Nanobody variants against fluorescence recovery protein

A tryptophan on a helix of fluorescence recovery protein lies at the heart of this site, within reach of all three CDR loops of the starting nanobody. Every structure here is a computer model, and every effect on binding is predicted from those models rather than measured.

Target sequence: MDVQQVETGNEGIENGWSLEEQAIARKVFDLAYEREIAGLMRWVNEQAGSITQVDDMWRLHDFLSAKRHDLDGKYDFRYPFLVMVFAQLVKEDWLKIPELEGLDPSKRAKISALSKM

Starting nanobody: EVQLVESGGGLVQPGGSLTLSCAASGSISYLNLEAWYRQAPGKKRELVAGITFFGNIKYMDSVKGRFTISRDNAKNSVYLQMNSLRAEDTAVYYCAAKYLTASGGDKDYWGQGTLVTVSS

This is the structural model for those sequences.
Amino acid sequence: MDVQQVETGNEGIENGWSLEEQAIARKVFDLAYEREIAGLMRWVNEQAGSITQVDDMWRLHDFLSAKRHDLDGKYDFRYPFLVMVFAQLVKEDWLKIPELEGLDPSKRAKISALSKM
Amino acid sequence: EVQLVESGGGLVQPGGSLTLSCAASGSISYLNLEAWYRQAPGKKRELVAGITFFGNIKYMDSVKGRFTISRDNAKNSVYLQMNSLRAEDTAVYYCAAKYLTASGGDKDYWGQGTLVTVSS
Repeated sequence: MDVQQVETGNEGIENGWSLEEQAIARKVFDLAYEREIAGLMRWVNEQAGSITQVDDMWRLHDFLSAKRHDLDGKYDFRYPFLVMVFAQLVKEDWLKIPELEGLDPSKRAKISALSKM
Repeated sequence: EVQLVESGGGLVQPGGSLTLSCAASGSISYLNLEAWYRQAPGKKRELVAGITFFGNIKYMDSVKGRFTISRDNAKNSVYLQMNSLRAEDTAVYYCAAKYLTASGGDKDYWGQGTLVTVSS
């Protein structure tokens, strides 16, 4: 029932996200994730050139473990949290405001405002 | 945008000491404050001290035993403690970093520099 407690006249809406907005949300969420993963891989490749001893490898492992935990928490595709997720991704420049085209103007404005906090 | 700001330079007598600081600020996804370089008038910029992402340190021969590089990742800062300063240490000192932003910035970045003058 409480996936959306209301199936009354709200055709496919999830917490105020229309079907069109859900598709846009999935697309830009996945795009930002792919960008950040590509950036992380480039960063790791750059730093790995400095490995000279085994403890450097353990420090790299520690970094990646912490980063994986952080990414798993940040990329939270649940509709009640998506405005905040997108605001964080815009703040970190993994996503641009024009890429949110098609979302309701009030959502885009809220995301933009929150990304500046 | 990332900004690197060096400080701590000045005029000092031979045998004196200075501590240089470099702080990074701005929107940064990944950062390694990795080195101090210096450039004397008419000379090429040269590496003074380096510290890798993993903390491995190296120094140019002429400063070994006199200079110490350190880094505080929590403060996004790197430091250079300079002791037993000599006239030949006179130069503009620059910190250098590698960092990554979402736009793919992957370059060596330099601060504006801080002048160290060693003179009687």

Numbering runs sequentially along each chain, without an antibody scheme. The tryptophan, target W43, is met by binder Y30 and N32 in CDR1, F53 in CDR2 and L100 in CDR3. All replacements are in the binder, and each variant is built on and compared with the incumbent, the best design so far.

The first variant is S29I/D106S. In CDR1, S29 rests against target W94, while D106 in CDR3 has no stable partner. Predicted binding is improved, and both replacements are kept. I29 stays on W94, S106 hydrogen bonds to target E46, and binder K98 now meets target W43. Isoleucine probably covers W94 better, and serine removes a negative charge near a glutamate, but their contributions cannot be separated here.

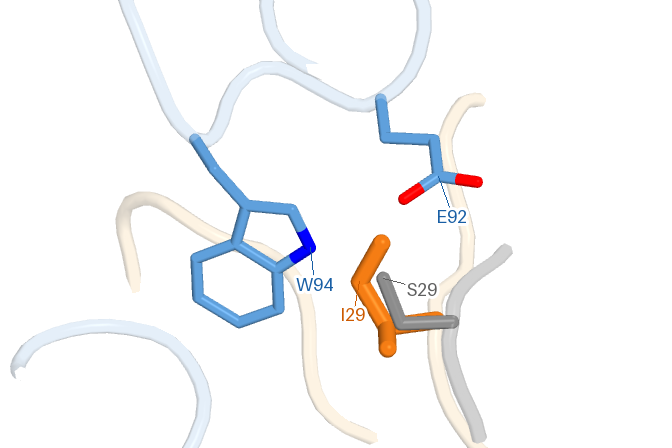
S29I beside target E92 and W94, with the old side chain gray, the new one orange and target residues blue. Here and below, any dashes link polar atoms that lie close in one sampled model; the description keeps to bonds found in a majority of the models.

K98S/L100M alters CDR3, where K98 touches target W43 and L100 lies against target G39 and R42. Predicted binding is essentially unchanged, so the incumbent stays. S98 loses its contact, while M100 retains leucine's partners and adds W43. CDR1 gains hydrogen bonds as some packing in CDR1 and CDR2 disappears, so gains and losses may cancel.

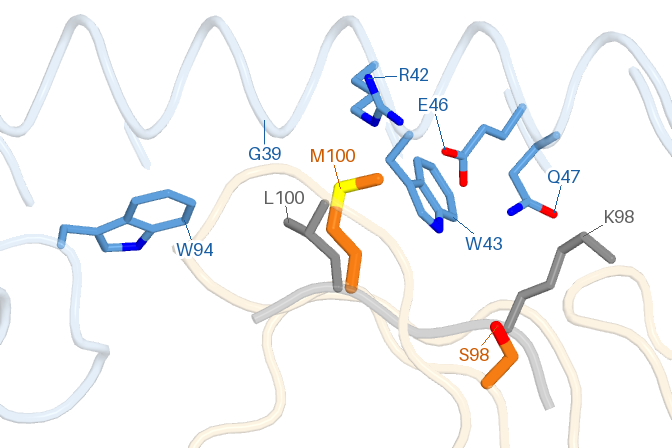
K98S/L100M with target G39, R42, W43 and E46.

F53H/F54L replaces neighboring CDR2 aromatics. F53 contacts target W43, Q47 and F63; F54 sits among target Q47, S50, I51, D56, R59 and L60, with a backbone hydrogen bond to R59. The variant is predicted to bind far worse and is dropped. No reliable bound arrangement emerges. A smaller polar ring and an aliphatic side chain may fill these surfaces poorly, though neither can be blamed alone.

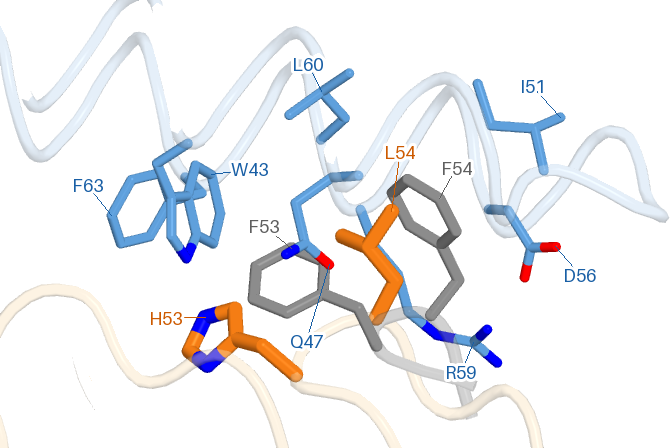
F53H/F54L with target W43, Q47, I51, R59 and F63.

Also in CDR2, T52N/G55A changes a threonine resting on target S50 and a glycine grazing target R59. Predicted binding is improved, making this the incumbent. N52 only brushes S50, and A55 has no lasting contact. Elsewhere, the binder's L31 backbone hydrogen bonds to target W43 and its N32 to target E46, while L100 gains packing on W43 and N32 and K98 lose it. The benefit may be indirect, through a shift in how the loops sit.

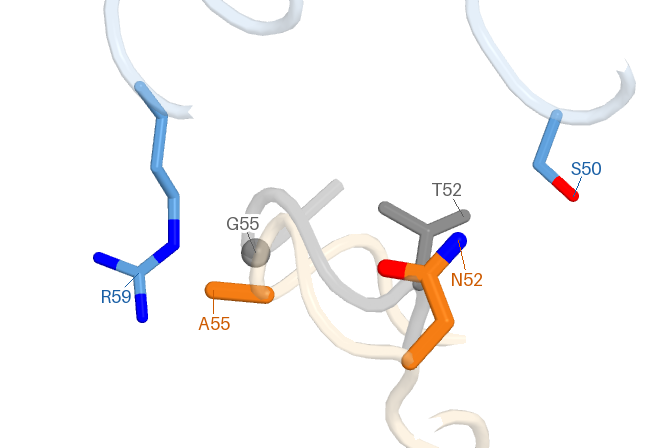
T52N/G55A near target S50 and R59.

Y30T/F54L changes the CDR1 tyrosine spanning target L40, W43, F63 and K67, along with the phenylalanine among target Q47, S50, I51, D56 and R59. Predicted binding is greatly reduced, and the incumbent stands. The nanobody cannot be placed with confidence, plausibly because two broad aromatic contacts go at once.

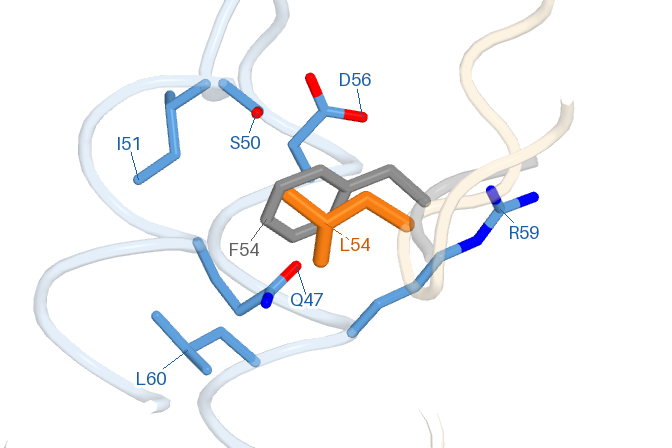
The F54L replacement with target Q47, S50, I51, D56 and R59.

G104E puts a glutamate at a CDR3 position with no persistent target contact. Predicted binding stays about the same, and glycine is retained. E104 finds no partner either, which probably explains why the charge matters little.

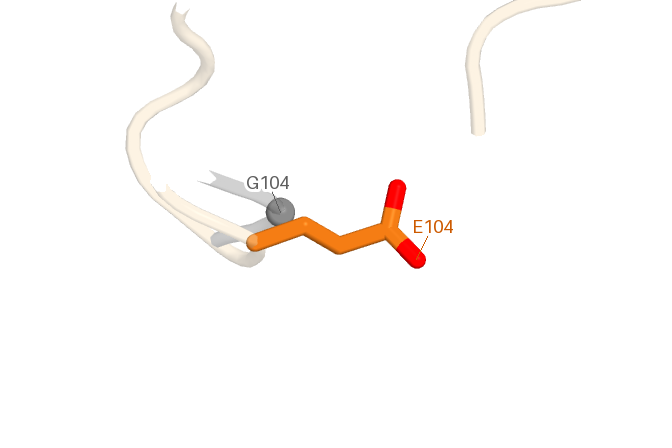
G104E, with no target residue close enough to be drawn.

F54G removes the side chain that lies among target Q47, S50, I51, D56 and R59. This variant is predicted to bind much worse and is discarded. Its modelled placement is too uncertain to read contacts from, but the single replacement isolates position 54. Losing the ring likely empties a pocket, and glycine may also loosen the loop.

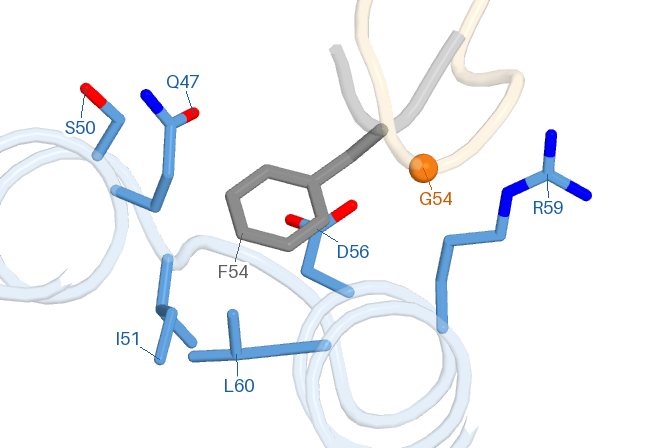
F54G with target Q47, S50, I51, D56 and R59.

L100F changes the CDR3 leucine lying on target G39 and W43. Predicted binding is improved, and F100 is carried forward. The partners are the same, so the difference may lie in the fit: glycine leaves an open patch on the helix, which a flat ring could cover while leaning on the tryptophan.

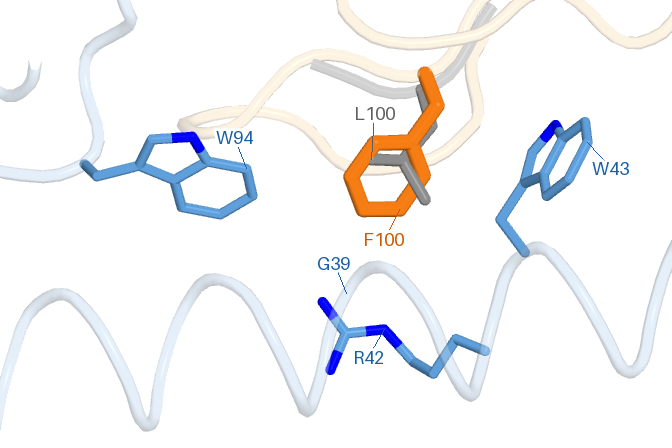
L100F with target G39, R42, W43 and W94.

L31V shortens a CDR1 residue whose backbone hydrogen bonds to target W43. The variant is predicted to bind better and becomes the incumbent. V31 only skims W43, while binder S27 gains a hydrogen bond to the backbone of target K91. The local contacts do not explain the gain; the beta-branched valine may reshape CDR1.

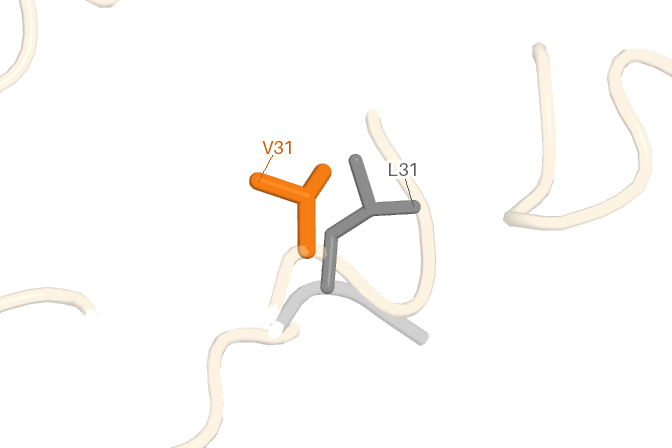
L31V, with no target residue near enough to appear.

S106N replaces the CDR3 serine that hydrogen bonds to target E46. Predicted binding is reduced, so serine stays. N106 keeps the hydrogen bond and also packs against E46, leaving the loss unexplained by contacts. The larger amide may simply be harder to accommodate.

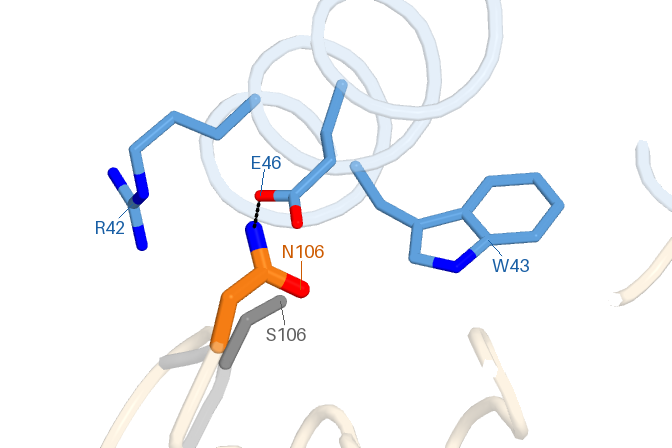
S106N with target R42, W43 and E46.

I29S/F100L restores two starting residues. In the incumbent, I29 lies against target E92 and W94, and F100 against target G39 and W43. Predicted binding is sharply reduced, and neither reversion is kept. S29 hydrogen bonds to E92 but leaves W94, L100 keeps the ring's partners, and binder N32 loses a hydrogen bond to W43. The new polar contact apparently cannot repay the nonpolar surface given up across the pair.

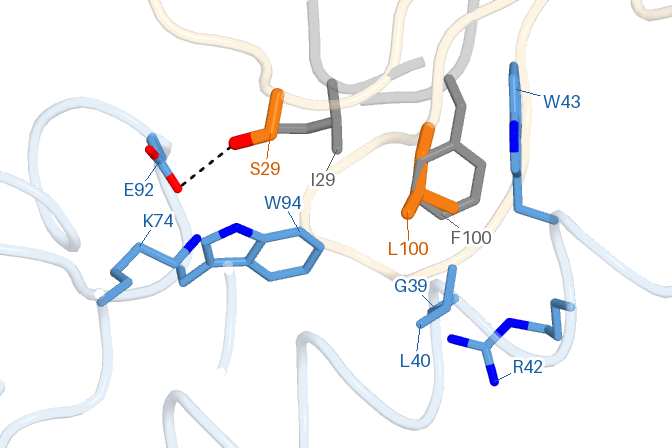
I29S/F100L with target G39, W43, E92 and W94.

F54P puts proline in place of the CDR2 ring that contacts target Q47, S50, I51, D56 and R59. The variant is predicted to bind far worse and is set aside. P54 reaches only R59, and binder N56 loses its hydrogen bond to target Q53. Proline is probably too compact to fill the pocket and may distort the turn.

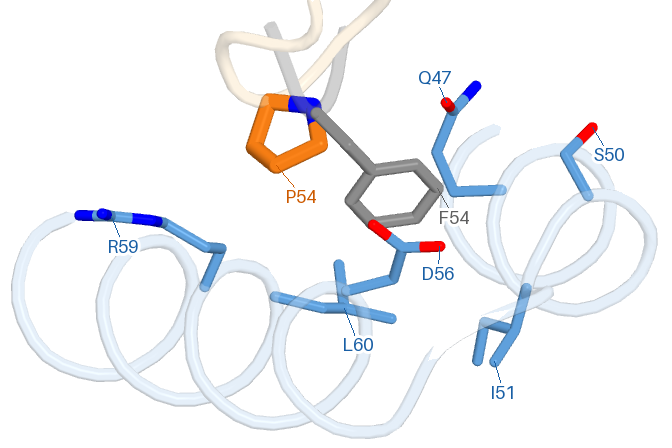
F54P with target Q47, S50, I51, D56 and R59.

Y30V/F100N changes two neighbors of target W43: Y30, which also touches target L40, F63 and K67, and F100, which also covers target G39. A large reduction in predicted binding leaves the incumbent in place. V30 keeps only F63, N100 has no stable contact, and binder contacts with target Q53, K91 and E92 vanish. Uncovering the tryptophan seems to unsettle the wider interface.

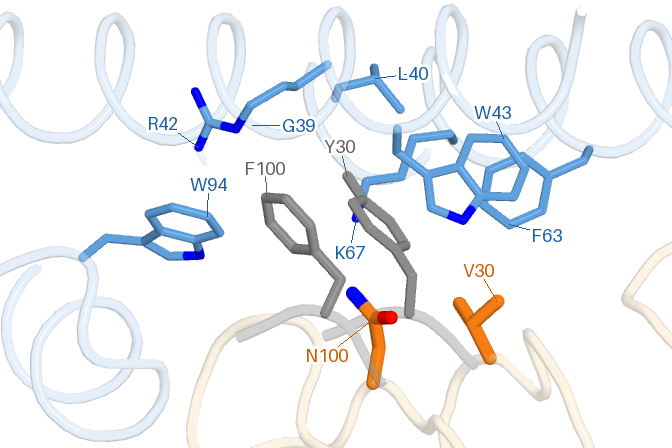
Y30V/F100N with target G39, L40, W43, F63 and K67.

F100L alone returns leucine to the position over target G39 and W43. Predicted binding is greatly reduced, and F100 remains. Leucine touches the same residues, but binder S27 and I29 lose target K91 and E92. New hydrogen bonds from binder V31 and N32, and F54 packing on target L60, evidently do not compensate. The loss exceeds the earlier gain from L100F, perhaps because the ring matters more with V31 present.

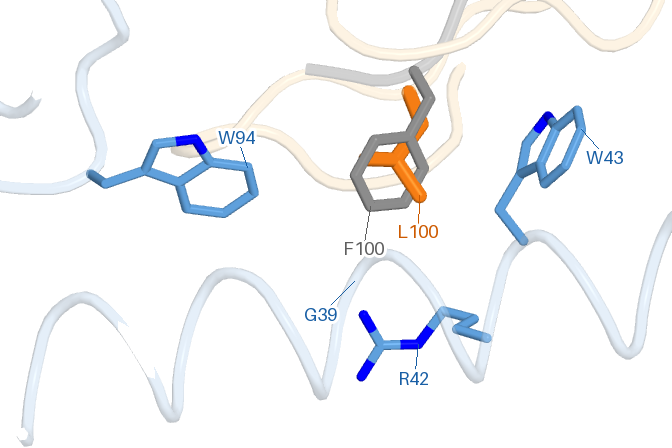
F100L with target G39, R42, W43 and W94.

Y30V alone replaces the tyrosine lying across target L40, W43, F63 and K67. It is predicted to bind much worse and is not adopted. V30 still meets W43 and F63 but misses L40 and K67, and binder I29 slips off target E92. Hydrophobic character seems insufficient here without the tyrosine's reach.

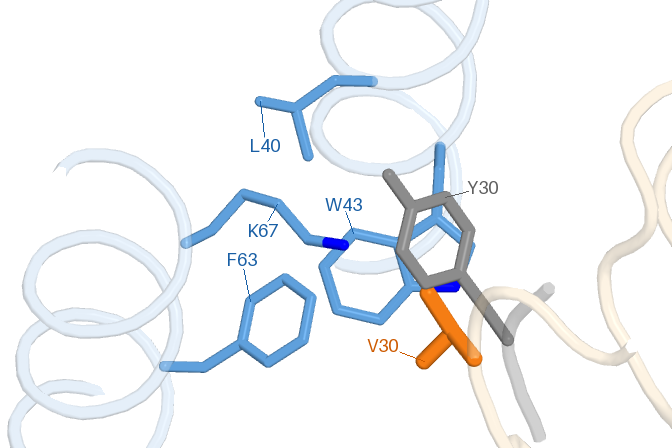
Y30V with target L40, W43, F63 and K67.

L33Y/E34D alters two CDR1 residues that make no consistent contact with the target. Predicted binding is about level, and the incumbent is retained. Neither new side chain engages the target, consistent with both lying outside the interface.

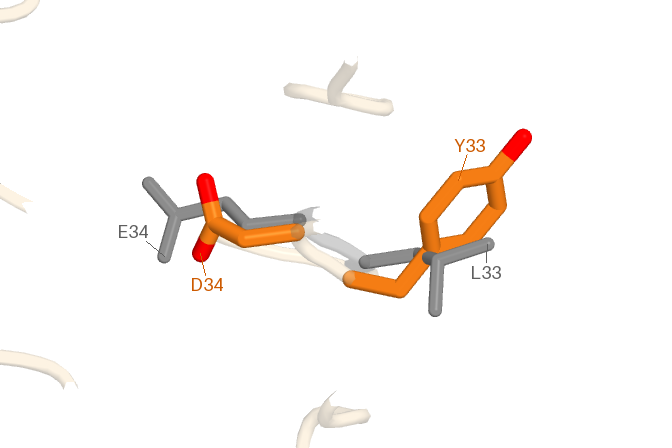
L33Y/E34D, with no target residue close enough to be shown.

F100Q exchanges the ring on target G39 and W43 for a polar amide. Predicted binding is strongly reduced, and the variant is dropped. Q100 hydrogen bonds to the G39 backbone but no longer packs against W43. Binder N32 gains a hydrogen bond to target E46, while CDR1 loses target K91 and E92. Hydrogen bonding appears a poor substitute for aromatic packing on this patch.

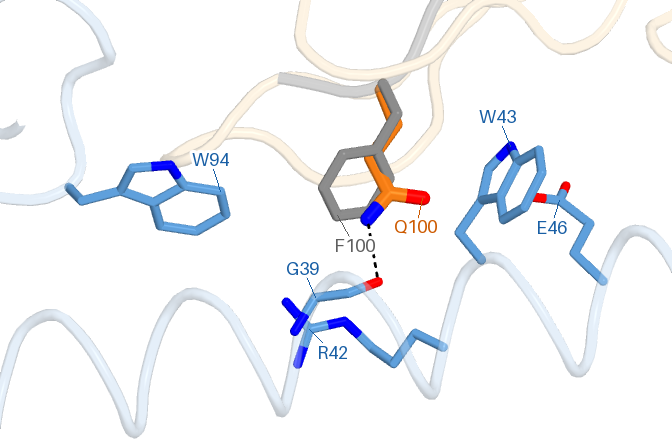
F100Q with target G39, R42, W43 and E46.

The best design overall carries S29I/L31V/T52N/G55A/L100F/D106S. It is predicted to bind far better than the starting nanobody, and its interface is modelled with confidence.

Final sequence: EVQLVESGGGLVQPGGSLTLSCAASGSIIYVNLEAWYRQAPGKKRELVAGINFFANIKYMDSVKGRFTISRDNAKNSVYLQMNSLRAEDTAVYYCAAKYFTASGGSKDYWGQGTLVTVSS

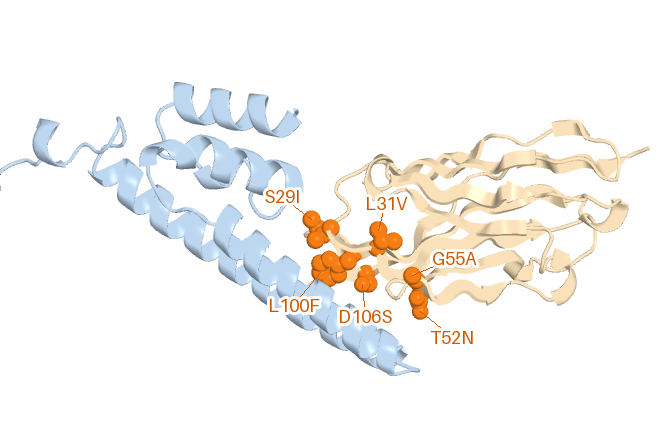
The whole final complex, with the target pale blue, the binder pale orange and side chains that differ from the start as orange spheres.

Against this target, the predictions favor aromatic side chains on the helical surface: binder Y30 across target L40, W43, F63 and K67, binder F54 among target Q47, S50, I51, D56 and R59, and binder F100 over target G39 and W43. Single replacements support each of these. Binder F53 also lies against target W43 and F63, although it is never changed alone.

Around this core, the favored design has a hydrophobic I29 against target E92 and W94 and a small, neutral S106 hydrogen bonding to target E46. Binder S27, N32 and N56 add modelled hydrogen bonds whose individual value is untested. V31 and the N52/A55 pair are favored despite little direct contact, possibly for their effect on loop shape, while the replacements tried at binder positions 33, 34 and 104 make little difference. The predictions argue against trading the rings at 30, 54 or 100 for smaller or polar side chains, even when a hydrogen bond is gained, and against enlarging S106 to asparagine.